Student: A phenylalanine sits on a helix at this site on flavodoxin from Chloroflexota. How does a 70-residue minibinder engage it?

Target: MKALVVYDSVYGNTEKIAKAIGDAIAPSGEVKVLRAGEASPSELVSIDLLIVGSPTHAGRPVQAVQEFLKKVPELSLKGVKVAAFDTRISKKIVGVFGYAAGRIVDNLKKKGGSLVASPEGFFVTGGEGPLKGGELERAAAWVKGILGAKK

Starting binder: QSEEEYRRDEHQFIYKKFRGYLRKIVGSKEFEEMAEEYKEYLAMYGLSFSTLIKEFPDEPEIVEALREKQ

Predicted starting complex, target first:
Amino acid sequence: MKALVVYDSVYGNTEKIAKAIGDAIAPSGEVKVLRAGEASPSELVSIDLLIVGSPTHAGRPVQAVQEFLKKVPELSLKGVKVAAFDTRISKKIVGVFGYAAGRIVDNLKKKGGSLVASPEGFFVTGGEGPLKGGELERAAAWVKGILGAKK
Amino acid sequence: QSEEEYRRDEHQFIYKKFRGYLRKIVGSKEFEEMAEEYKEYLAMYGLSFSTLIKEFPDEPEIVEALREKQ
Repeated sequence: MKALVVYDSVYGNTEKIAKAIGDAIAPSGEVKVLRAGEASPSELVSIDLLIVGSPTHAGRPVQAVQEFLKKVPELSLKGVKVAAFDTRISKKIVGVFGYAAGRIVDNLKKKGGSLVASPEGFFVTGGEGPLKGGELERAAAWVKGILGAKK
Repeated sequence: QSEEEYRRDEHQFIYKKFRGYLRKIVGSKEFEEMAEEYKEYLAMYGLSFSTLIKEFPDEPEIVEALREKQ
């Protein structure tokens, strides 16, 4: 099993989640964890699982993640299992704008990906962090559920 | 897309969403109760009620409500 985790991060919170996800995958197969700006479309060749993560900025993924997604060709994810996550604050107004993970999932599905989990959000305290206690453990559990379900 | 263009697009998305949302709730109890949270959210993006007032010159009801809560 070959997985790719692509993310970007402003204050390090999304990076910590992405690395926890990668660490949870590593016992089950080959995994790369890359920043969106360092991930080229060639990294998508022969992968089984693509996970994309971003902070939520005004309901959208950050610029680097949006640019990575634009580089992914239509239908290029056919046969690839996909999932997405974001980091978010818990303020009510954020829900008016929506969340990055849902938008990422919509994009990945349009490119042919097979969604294997509902988009997931991990909570940050304040605007810059730290992560809410327990979120790294929750991220590991989330991806272990993905690995068990992809059969 | 440059960082300046991305930030401008982000601000325009915020303005569009806030304009539509505020049209629904100005004059309501919800607006009165949530005004401080709206200010805090805008501040995360370098924006304020004053910025919104400048962006919504044709929305007198919204402008009046924002000025009252500044």

Tutor: Every structure and binding outcome here is a computational prediction, not a measurement. That residue is target F97, which forms a hydrophobic patch with I93, V94 and V96. The binder covers it with two helices and also reaches the target loop around A58. The starting design is our running best.

Student: How would binder mutation E3D change the interaction?

Tutor: It likely wouldn't change predicted binding. Either acid, early in helix 1, only grazes target Q63, so length probably matters little. Binder F13 loses its contact with target F97 at no evident cost.

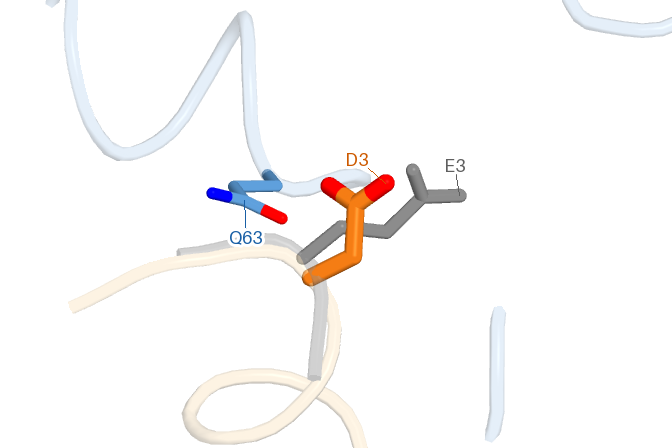
E3D near target Q63, with the old side chain gray, the new one orange and target residues blue. In every panel, a dashed line is a polar contact in that particular model; the description keeps to bonds found in a majority of the models.

Student: Rate E37K: helps, hurts, or neutral?

Tutor: It hurts, by prediction. Binder E37, in helix 2, rests against target K91 and I93 and hydrogen-bonds to the backbone of K92 and I93. The variant cannot be placed reliably. Lysine probably forfeits those bonds and repels the target's lysines.

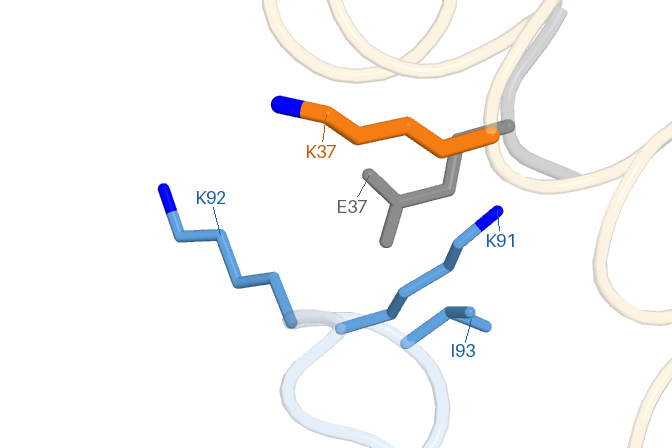
E37K with target K91, K92 and I93.

Student: Does E37W make this binder stickier?

Tutor: No, it is modelled as less sticky, again without a dependable binding arrangement. Tryptophan is uncharged, so both rounds suggest that losing glutamate's hydrogen bonds to the target backbone is the shared problem.

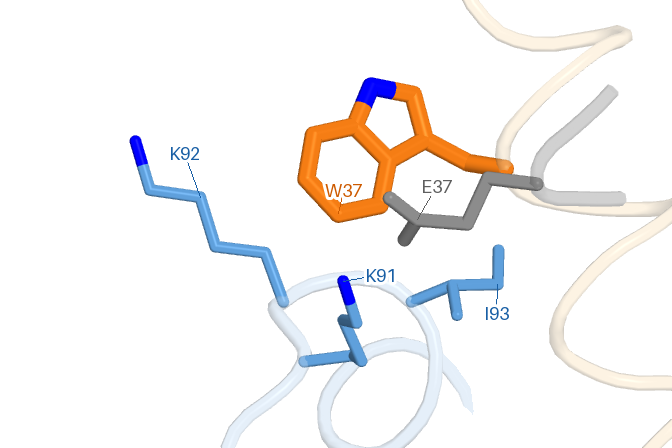
E37W with target K91, K92 and I93.

Student: Is the Y41I variant going to bind worse?

Tutor: Yes, worse is the prediction. Binder Y41 reaches from helix 2 to target I93, V94 and F97. Isoleucine yields no trustworthy complex, and may be too short to span that patch.

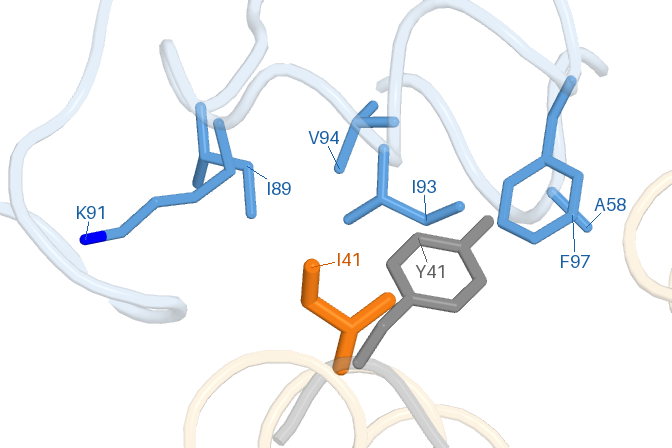
Y41I with target residues including I93, V94 and F97.

Student: Does F13Y make a better or a worse binder?

Tutor: Neither; computed binding stays comparable. In helix 1, binder F13 touches target A58, R60 and F97. Tyrosine gives up A58 but hydrogen-bonds to target R103, apparently an even trade. F13 stays.

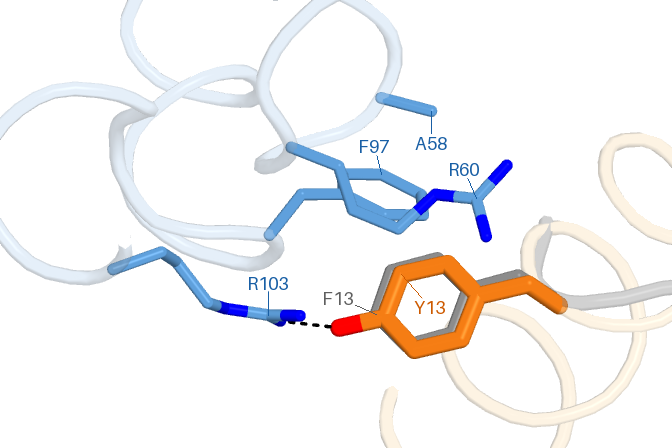
F13Y among target A58, R60, F97 and R103.

Student: What would E10K do to the interaction?

Tutor: It is expected to weaken it. Binder E10, in helix 1, only skims target H57, A58 and R60, yet lysine leaves the binder's placement uncertain. Such light contacts explain little, though repulsion from R60 is plausible.

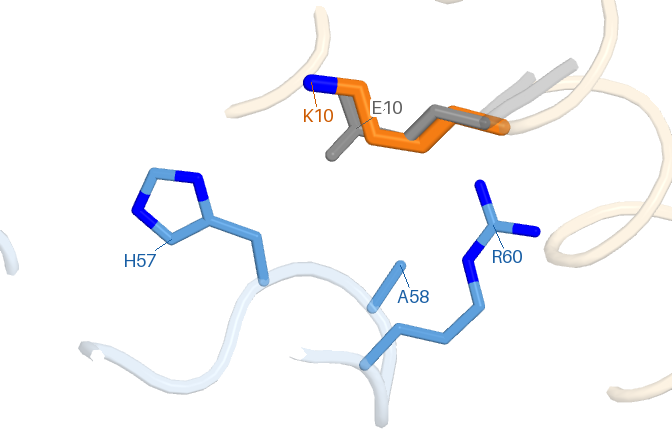
E10K near target H57, A58 and R60.

Student: Is K17M helpful, harmful or neutral?

Tutor: Neutral, as modelled. Both side chains lean from helix 1 onto target F97. Binder E10 gains contact with target A58, but binder F13 and I14 lose F97, and binder Y6 loses its hydrogen bond to the target's P61 backbone. These shifts may cancel.

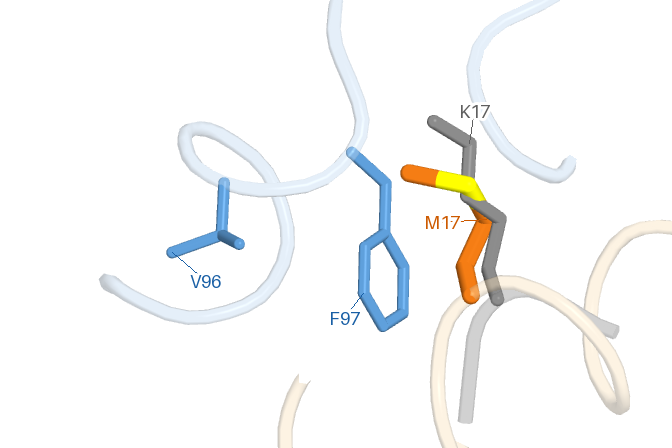
K17M beside target V96 and F97.

Student: Is the binder stickier with Q1P?

Tutor: No, about equally sticky in the prediction. This terminal residue bonds to target Q63 through its backbone, and proline does likewise. A salt bridge appears between binder D9 and target R60, while binder Y6's bond to target P61 and binder F13's contact with target F97 disappear.

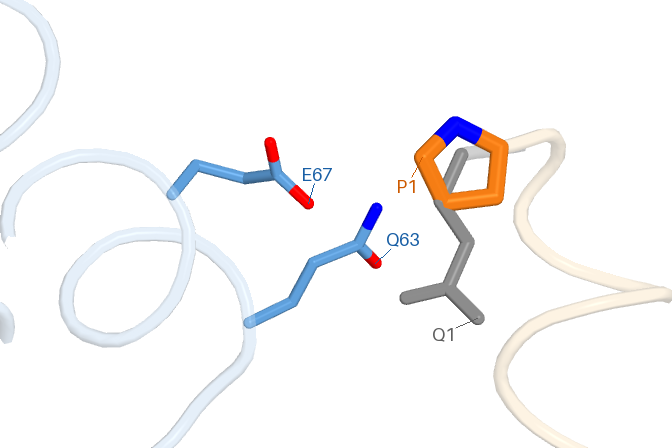
Q1P near target Q63 and E67.

Student: Will E3L bind worse?

Tutor: No, it is predicted to bind about equally. Like glutamate, leucine hardly reaches target Q63, suggesting a tolerant position. Binder F13 picks up target R103, and binder Y6 loses its backbone partner, target P61.

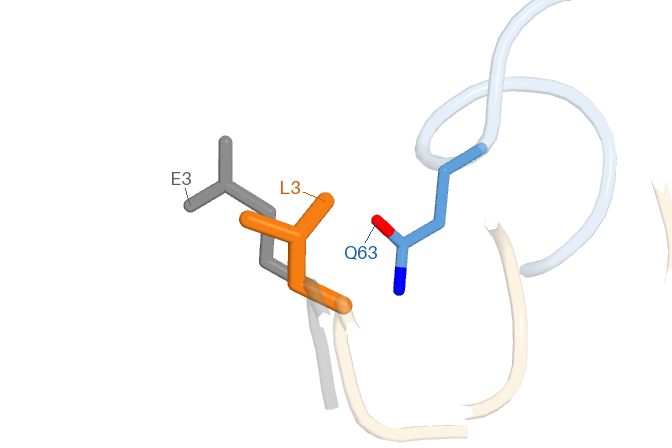
E3L near target Q63.

Student: Does I14W turn this into a better or a worse binder?

Tutor: A worse binder, as computed. Binder I14, in helix 1, sits against target A58 and F97. With tryptophan, no reliable bound arrangement emerges, perhaps because its large rings cannot fit that space. The start remains the running best.

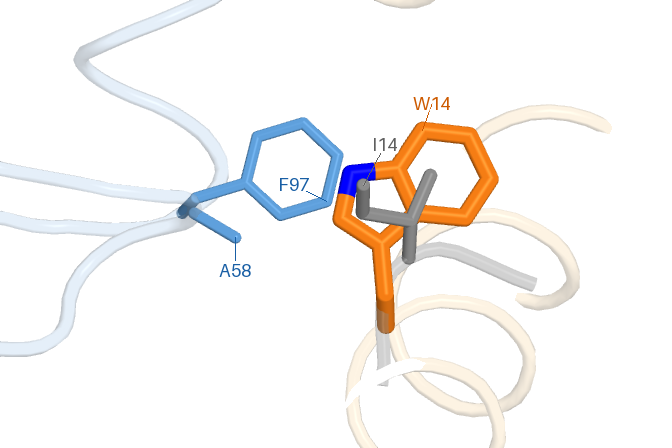
I14W with target A58 and F97.

Student: What effect would Y38I have on the interaction?

Tutor: It would strengthen it, by prediction, and this variant becomes the running best. Both residues touch target I93 from helix 2, but now binder M34 reaches I93 too. The smaller side chain may let the helix settle more snugly, outweighing the loss of binder Y6's bond to target P61.

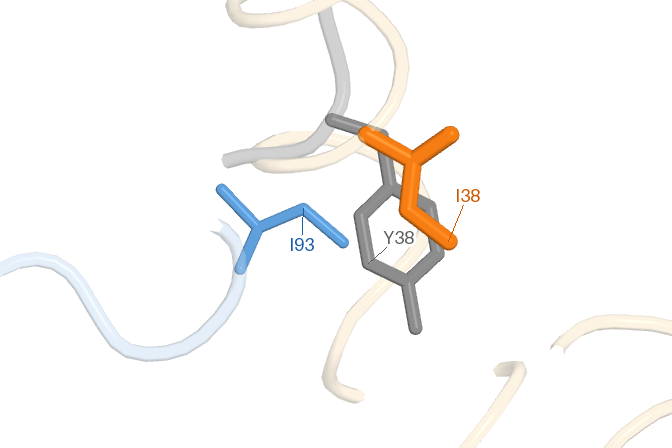
Y38I beside target I93.

Student: Does adding K17V help, hurt or make no difference?

Tutor: It helps predicted binding, so the running best is now Y38I+K17V. Valine meets target F97 just as lysine does, so contacts alone don't explain the gain. Methionine is neutral on the starting design, which hints that compact shape matters beyond removing the charge.

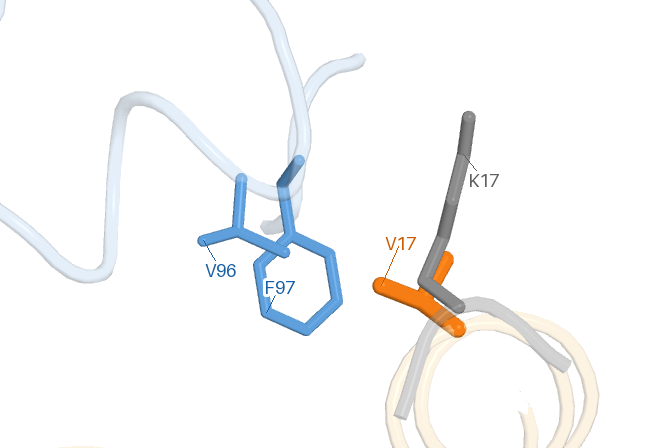
K17V beside target V96 and F97.

Student: Does Y6H make it stickier?

Tutor: No, about equally sticky in the models, so it isn't kept. Either ring lies against target Q63 from helix 1. The running best already lacks tyrosine's bond to target P61, so there is probably little to lose.

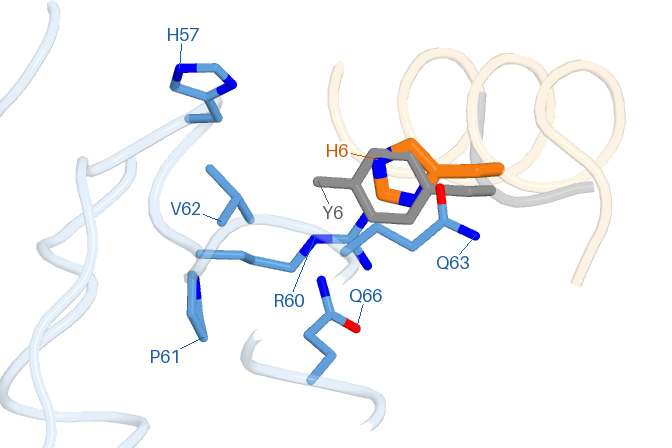
Y6H with target residues including P61, V62 and Q63.

Student: Is the F18M variant going to bind worse?

Tutor: No, it is computed to bind better, and the mutation joins the running best. Binder F18, in helix 1, contacts target I93 and F97, whereas methionine keeps only F97. That loss doesn't account for an improvement; perhaps a flexible chain fits more comfortably against the ring.

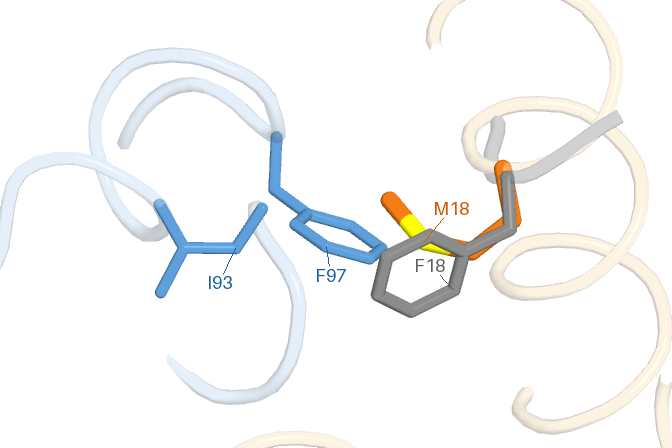
F18M with target I93 and F97.

Student: Does Y41F give a better or a worse binder?

Tutor: Neither; expected binding is about equal, and Y41 stays. In the running best, this tyrosine hydrogen-bonds to the backbone of target A58 and covers I93, V94 and F97. Phenylalanine loses the bond and V94 but touches A58, I93 and F97, so the hydroxyl seems dispensable.

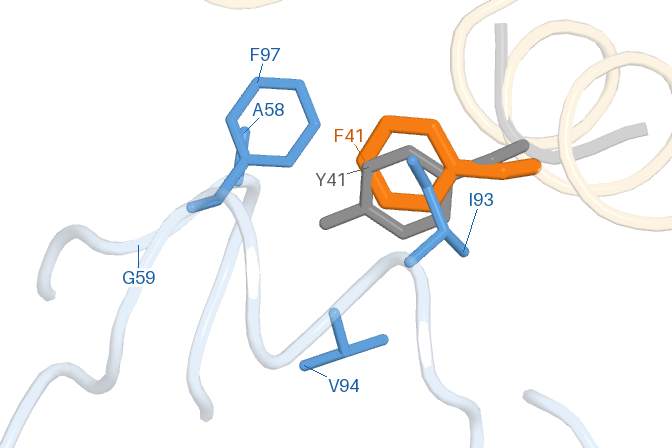
Y41F among target A58, G59, I93, V94 and F97.

Student: How would Y41A change the interaction?

Tutor: It would weaken predicted binding greatly. Alanine retains only target I93, losing V94, F97 and the bond to A58. With isoleucine also unfavorable and phenylalanine tolerated, the aromatic ring appears to be what counts.

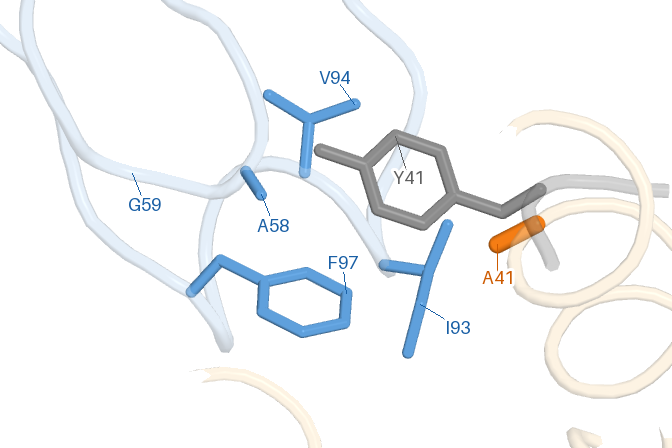
Y41A among target A58, G59, I93, V94 and F97.

Student: Which design comes out best overall?

Tutor: Y38I+K17V+F18M, which is predicted to bind far better than the start, with a confidently modelled interface.

Its sequence: QSEEEYRRDEHQFIYKVMRGYLRKIVGSKEFEEMAEEIKEYLAMYGLSFSTLIKEFPDEPEIVEALREKQ

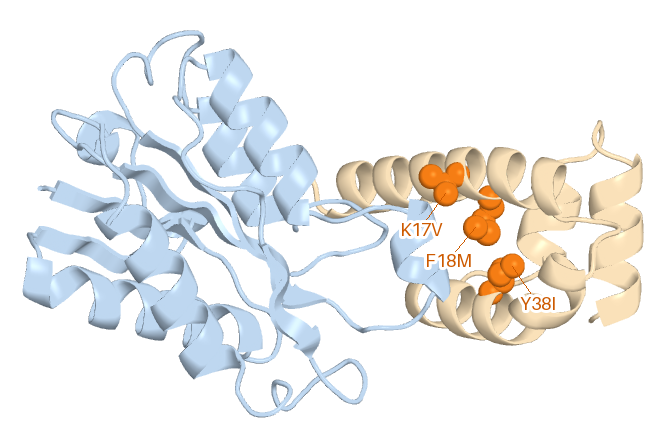
The final complex, with the target pale blue, the binder pale orange and side chains that differ from the start as orange spheres.

Student: What does this target want from a binder?

Tutor: The predictions favor a fitted hydrophobic surface around target F97 and I93. On binder helix 1, that means an aromatic residue at 13, isoleucine at 14, compact valine at 17 and flexible methionine at 18, with Y21 covering target I93 and V96. On helix 2, they favor an aromatic ring at 41 and isoleucine over tyrosine at 38, alongside M34.

Polar contacts border this core: binder E37 bonds to the backbone of target K92 and I93, binder E40 pairs with target K91, and binder Y45 bonds to the backbone of target A58. Binder positions 1, 3 and 6 look tolerant. The predictions argue against replacing E37, putting lysine at 10 or tryptophan at 14, and removing the ring at 41.